The starting design is a nanobody (VHH) that the prediction cannot place reliably on its target, the TetR-like C-terminal domain-containing protein from Mammaliicoccus lentus. All structures and effects on binding described here come from a computational model, and none is measured.

Target sequence: MEIFSNEVIKKVIIHISENIEFYHAILNLDRTSKIEERITDMILSNINYLIGENNTVYGVPDDYYLRYVSGALMSMVKYWVHDENRVSIEELVQYIVTISTRGPLSILKQLIDSKK

Starting nanobody: QVQLVESGGGSVQAGGSLRLSCAASGSKYPFTAMGWYRQAPGKQRELVAAITVRGDTYYADFVKGRFTISRDNAKNTVYLQMNSLKPEDTAVYYCKALDLYDIDYGDFGSYWGQGTQVTVSS

Co-folded model of the target and the binder:
């Protein structure tokens, strides 16, 4: 079972892109809104399903885990929405999936290792 | 079946006021966000104002405090109070609603009304 569904993520980003002026107005870089919570719930639905009735993910309480994942995701989406030189939808989805599945520190370690 | 119906448009003299309403049908829940766009002849459609289900508001710079957006979640209706109207406010005004409560993943609802004409004469 896929932890992240590329199709769900892509559909959400396409919807945001099709309504970009509206989302640019209502997604605030400085405030969290109900819309942001709904977007993250949809993208993270497979994760929520897999967690199910468990209270922890690898020793991390589920509330902390979900807040970390949703915060990171929403930050990337909000940046993209307000970026004058937005990368393509496919590129944004790829970036989200790559960081989320490999981990930001593991990716950085690969960069450092490739210089040697 | 979601339908958005605008009302309250018409003709007024410069300096006058109009109140637009947009009533939604076919949705079980208040829309996540609603707003107003306008399109003047020969121009692109532009966002005028938006409001979230929590009551957070956004206004375009050209509004300059003259318009107020509000909503009634129980009636699933959004309003635009337009005061101190100017001839450059003449346009077709469109209601827009965003529904993120669709159960199927990726099947978001984005709905437009048919528009209501606002004409402001000198």

Residues are numbered sequentially along each chain, not by an antibody scheme. Every edit is in the nanobody, whose binding loops are CDR1, CDR2 and CDR3.

## Design 1: A33F

A33F enlarges a CDR1 alanine whose contacts are unknown, since the starting pose is uncertain. The design is predicted to bind worse. Its pose is also unresolved, so contacts offer no explanation.

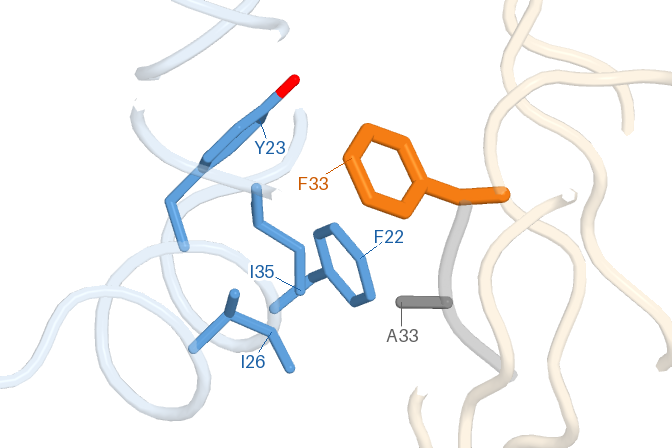
A33F near target F22, Y23, I26 and I35, with the old side chain in gray, the new one in orange and target residues in blue. Here and below, any dashes link polar atoms that lie close in one sampled model; the text follows the consensus of the predictions, so the two can differ.

## Design 2: G35D and A50S

G35D in CDR1 and A50S in CDR2 put polar groups at two small positions with no established partners. The predicted effect is negative. No dependable pose emerges, and the two edits cannot be judged separately.

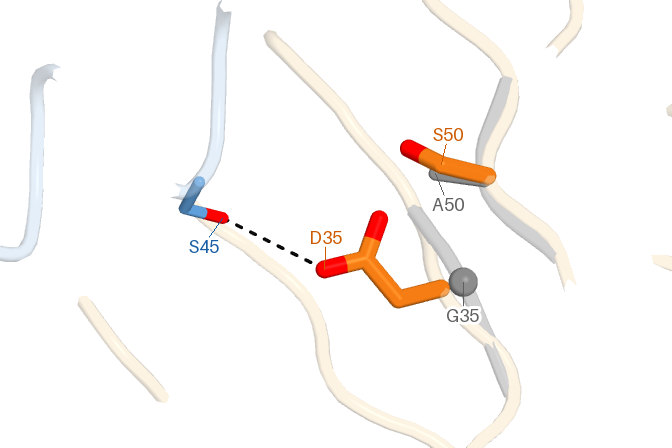
G35D and A50S with target S45, the old binder superimposed on the new pose.

## Design 3: Y58F

Y58F removes the hydroxyl from a CDR2 tyrosine that has no assignable contacts. The design scores level with the start, which stays in place. F58 rests against target A25 and I26, a natural match for a nonpolar ring, but with no predicted gain.

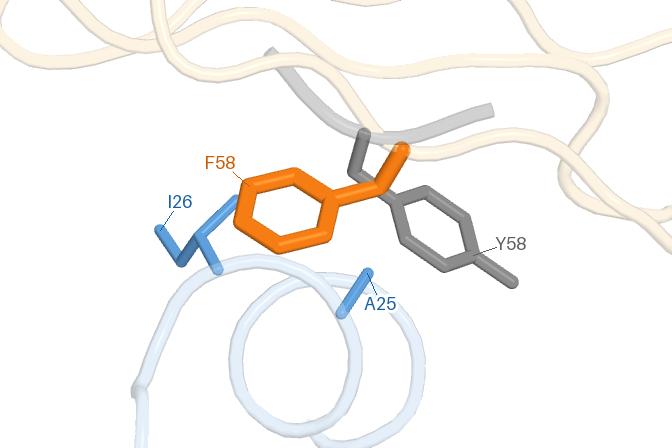
Y58F beside target A25 and I26.

## Design 4: I103L

I103L moves the side-chain branch of a CDR3 residue whose position on the target is undefined. The design is predicted to bind better and becomes the best design so far. The nanobody now docks in a defined way, with L103 against target M42. Losing the branch next to the backbone may help the loop settle.

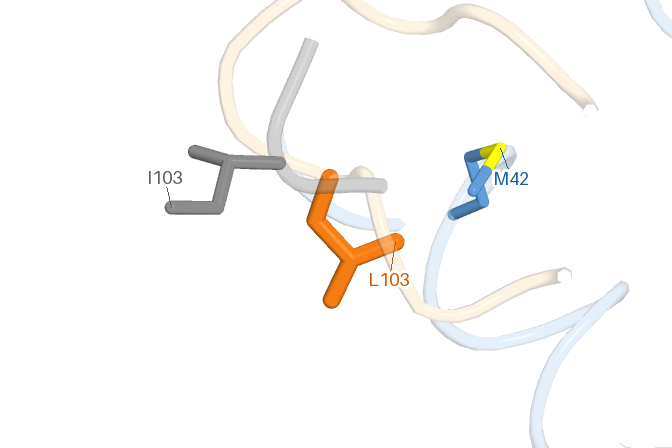
I103L beside target M42.

## Design 5: D107E and F108K

D107E and F108K alter neighbors in CDR3: D107 forms a salt bridge with target K11, and F108 lies against target V12, H15 and M42. Predicted binding is essentially unchanged, and neither edit is kept. E107 has no lasting partner, while K108 makes a backbone hydrogen bond to H15. New contacts from binder L98, L100 and L103 to target N19, H15 and K11, respectively, may offset the losses.

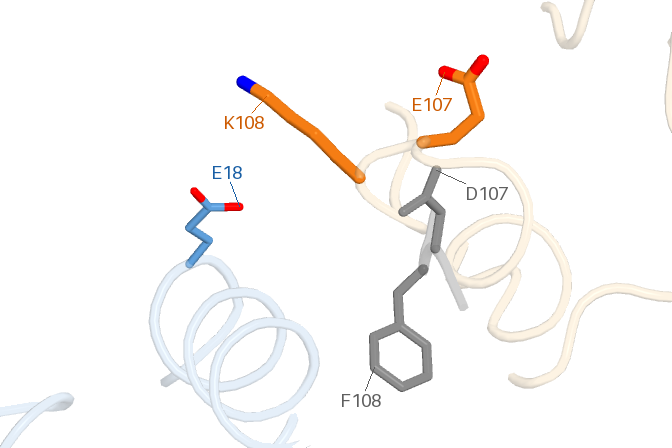
D107E and F108K with target E18, the old binder overlaid on the new pose.

## Design 6: M34T and G109I

M34T shortens a CDR1 residue that grazes target F22, and G109I adds bulk at a CDR3 glycine with no regular partner. The design is expected to be a weaker binder. Its placement becomes uncertain, perhaps because one or both edits disturb the nanobody's own shape.

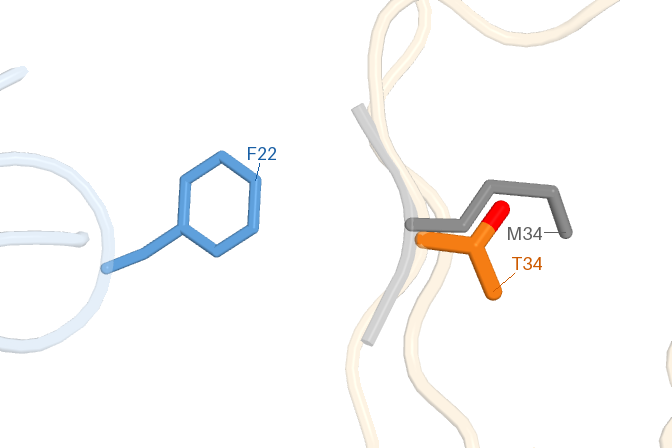
M34T near target F22.

## Design 7: A50G and Y101I

A50G removes a CDR2 methyl group that touches target F22, and Y101I replaces a CDR3 ring that brushes target R38. The pair scores below the best design so far. The defined pose is lost, and either change could be responsible.

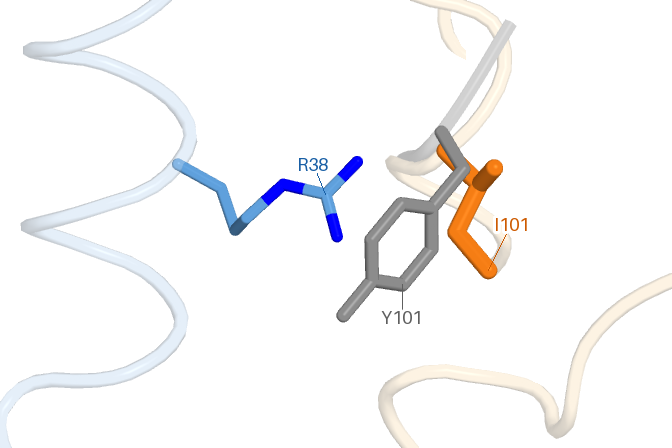
Y101I near target R38.

## Design 8: L103A

L103A trims the CDR3 leucine that meets target M42. The predicted effect is neutral, so leucine stays. A103 keeps no consistent contact, while binder T52 reaches target I26. The earlier gain therefore seems to owe more to removing isoleucine than to the M42 contact.

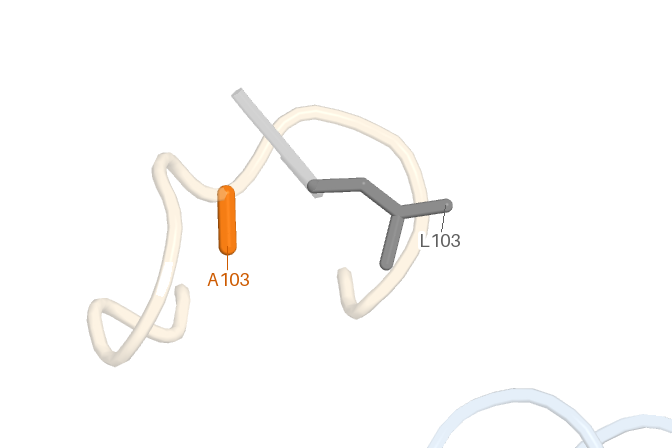
L103A, with the old binder superimposed on the new pose and no target residue close enough to draw.

## Design 9: Y101W and G109N

In CDR3, Y101W enlarges the ring at the edge of target R38, and G109N replaces the glycine that lacks a partner. This design is predicted to bind worse and has no reliable pose. Each position has now appeared in two unfavorable pairs, so the native residues may support the loop's shape, though neither is tested alone.

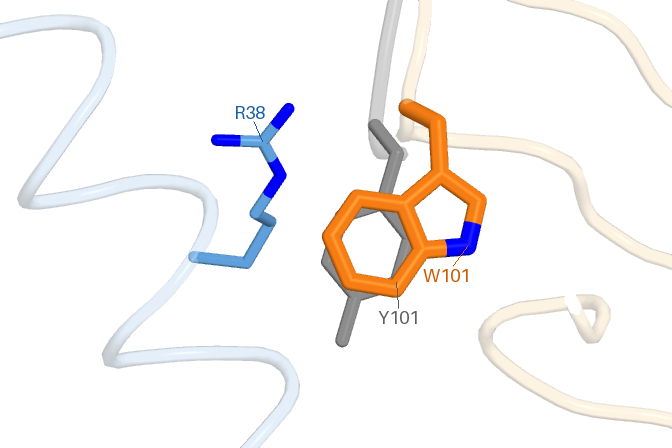
Y101W near target R38.

## Design 10: R54D

R54D reverses the charge of a CDR2 arginine that sits close to the similarly positive target K34. The predicted effect is positive, and this becomes the best design so far. D54 lies against K34 and hydrogen-bonds to its backbone, so an attraction probably replaces a repulsion. Binder T52 also gains target I26, and binder L100 gains target H15 and M42.

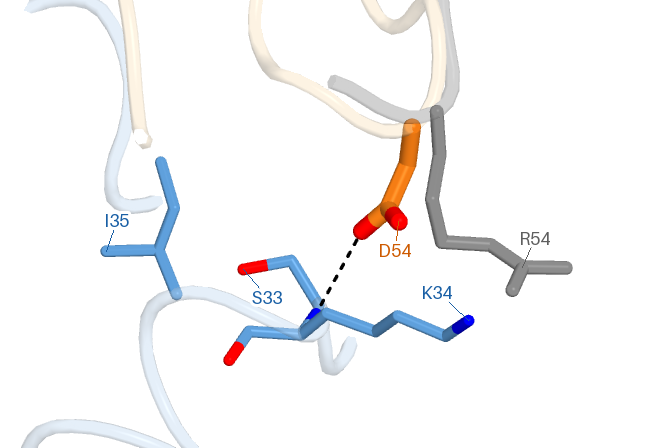
R54D beside target S33, K34 and I35.

## Design 11: T57P

T57P places a rigid proline at a CDR2 position with no persistent target contact. The design scores about the same and is not retained. P57 also stays clear of the target, and a new backbone hydrogen bond between binder L100 and target R38 brings no evident benefit.

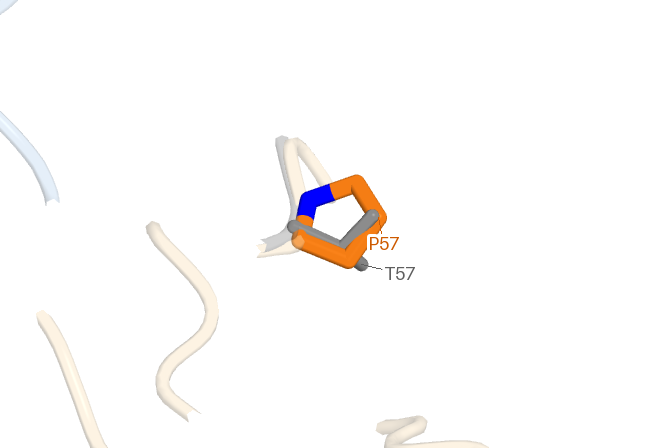
T57P, with no target residue near enough to show.

## Design 12: T32K and L98D

T32K adds a positive charge in CDR1 where threonine touches target I35. L98D adds a negative one in CDR3 where leucine sits against target F22 and Y23. The design is predicted to bind far worse, and its docking becomes unreliable. Burying a charge against nonpolar side chains is costly, and either edit may incur that cost.

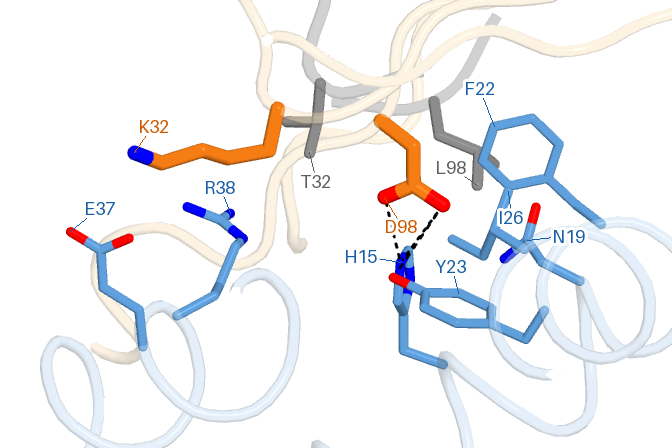
T32K and L98D with target H15, N19, F22, Y23, I26, E37 and R38.

## Design 13: A33F

A33F returns, this time with the CDR1 alanine positioned against target F22. The design scores below the best design so far. F33 reaches target F22, I26 and I35, but binder D54 loses its hydrogen bond to the K34 backbone. The ring may wedge the surfaces apart despite its extra contacts.

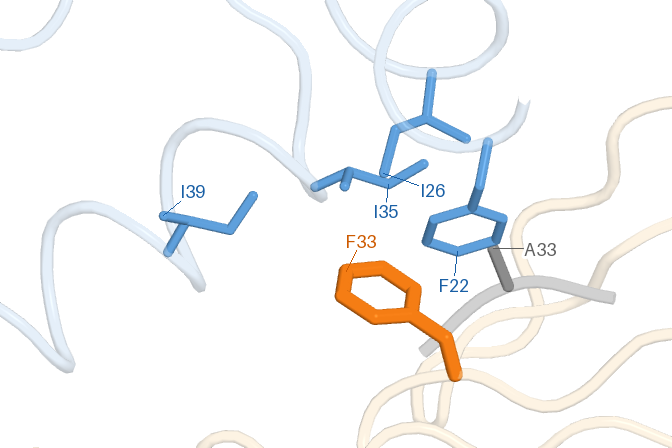
A33F among target F22, I26, I35 and I39.

## Design 14: T52V and L98Y

T52V removes a hydroxyl from the CDR2 residue touching target I26 and I35, and L98Y puts a ring in place of the CDR3 leucine at target F22 and Y23. Predicted binding hardly moves, and the pair is dropped. V52 keeps only I35, while Y98 meets N19 and F22.

Binder Y37 and L47 leave F22, and binder F108 leaves target K11. Meanwhile, L47 engages target E21, and binder L100 makes a backbone hydrogen bond to target R38. Gains and losses appear to cancel.

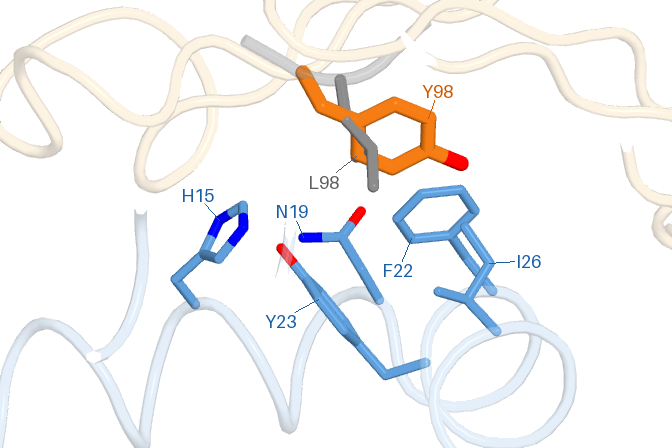
L98Y among target H15, N19, F22, Y23 and I26.

## Design 15: Y58F

Y58F is repeated, now with the CDR2 tyrosine resting on target A25. The predicted effect is neutral, and tyrosine remains. F58 keeps that contact, suggesting the hydroxyl is dispensable. Binder L100 trades its contact with target M42 for a backbone hydrogen bond to target R38.

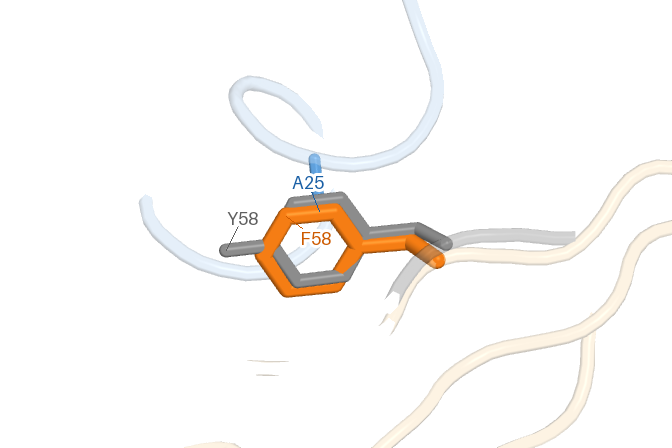
Y58F beside target A25.

## Design 16: T32D and D104L

T32D makes the CDR1 residue at target I35 acidic, and D104L makes an unengaged CDR3 aspartate hydrophobic. The design is expected to be a stronger binder, and both edits carry forward. D32 keeps I35 and forms a salt bridge with target R38, while L104 settles against target M42. Both pairings suit their partners, so either could account for the gain.

CDR3 contacts also shift. Binder L103 picks up target K11 and H15, while binder L100 releases H15 and binder F108 releases target K11 and V12.

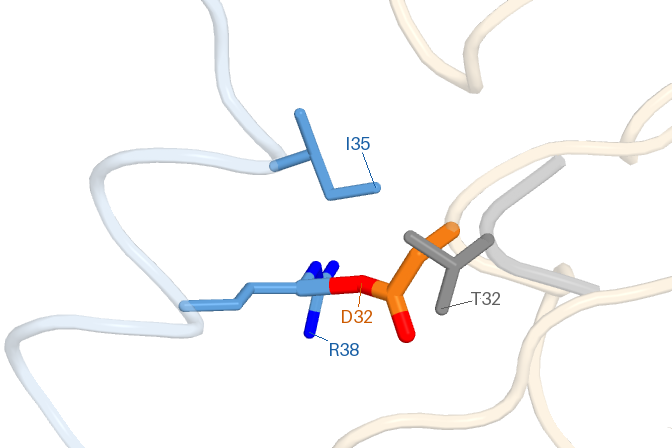
T32D beside target I35 and R38.

## Design 17: L98I and F108P

In CDR3, L98I reshapes the leucine at target F22 and Y23, and F108P replaces a ring that no longer holds the target. The design scores above the best design so far and takes its place. I98 keeps both aromatic partners and adds target H15 and N19, whereas P108 only skims H15. Binder L100 regains H15, and L104 takes over from L103 against target K11. A closer fit at 98, a stiffer loop, or both could explain the result.

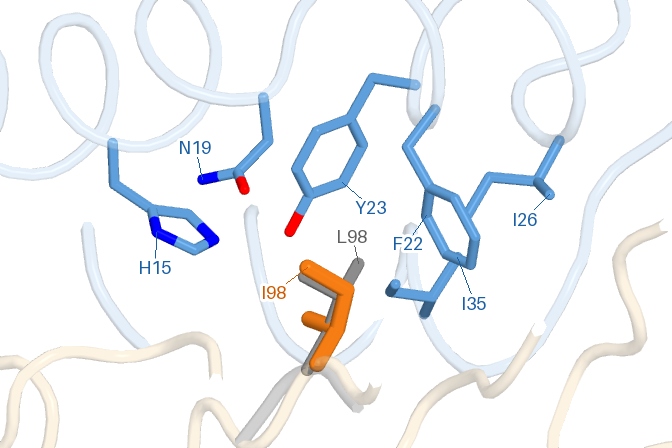
L98I among target H15, N19, F22, Y23, I26 and I35.

## Design 18: S110A

S110A removes the hydroxyl of a CDR3 serine that hydrogen-bonds to target N19. No clear change in binding is predicted, and serine is retained. A110 makes only glancing contact with target H15 and N19, so the hydrogen bond seems to contribute little.

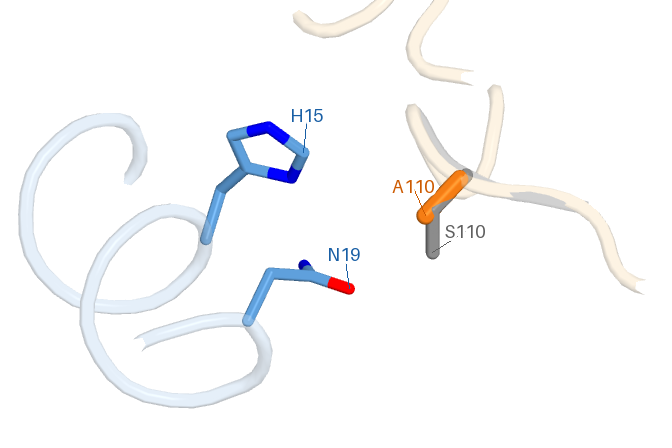
S110A near target H15 and N19.

## What the predictions favor

The best overall is design 17, which carries T32D, R54D, L98I, I103L, D104L and F108P. It has a confidently modelled interface and is predicted to bind far better than the start.

Final nanobody: QVQLVESGGGSVQAGGSLRLSCAASGSKYPFDAMGWYRQAPGKQRELVAAITVDGDTYYADFVKGRFTISRDNAKNTVYLQMNSLKPEDTAVYYCKAIDLYDLLYGDPGSYWGQGTQVTVSS

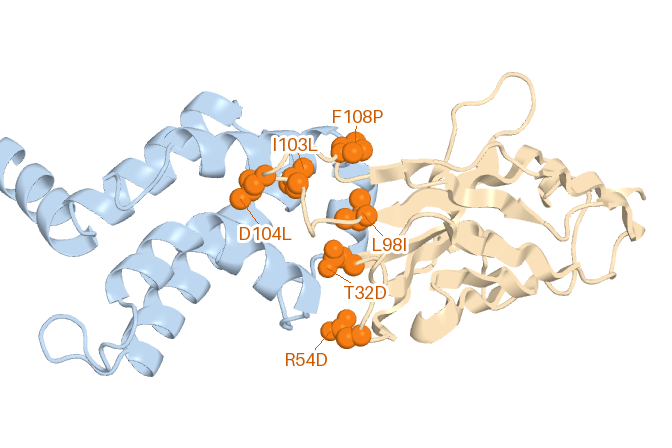
The final complex, with the target in pale blue, the binder in pale orange and side chains that differ from the start as orange spheres.

The predictions favor hydrophobic coverage of the target's helices. Target F22 is the hub, surrounded by binder A33, A50, K96, I98 and the framework residues Y37 and L47. In CDR3, aliphatic I98 spans target H15, N19, F22 and Y23, while L100, L103 and L104 converge on target M42, although alanine is tolerated at 103. In CDR2, T52 covers target I26, and either tyrosine or phenylalanine at 58 covers target A25.

Around this core, the predictions favor acidic residues facing the target's basic ones: binder D32 with R38, D54 with K34, and D56 with R31. Of these, only D54 is supported by an isolated edit.

They disfavor a bulky ring at binder position 33, a positive charge at 54 and isoleucine at 103. Evidence from paired edits also cautions against lysine at 32 with aspartate at 98, and against replacing A50, Y101 or G109.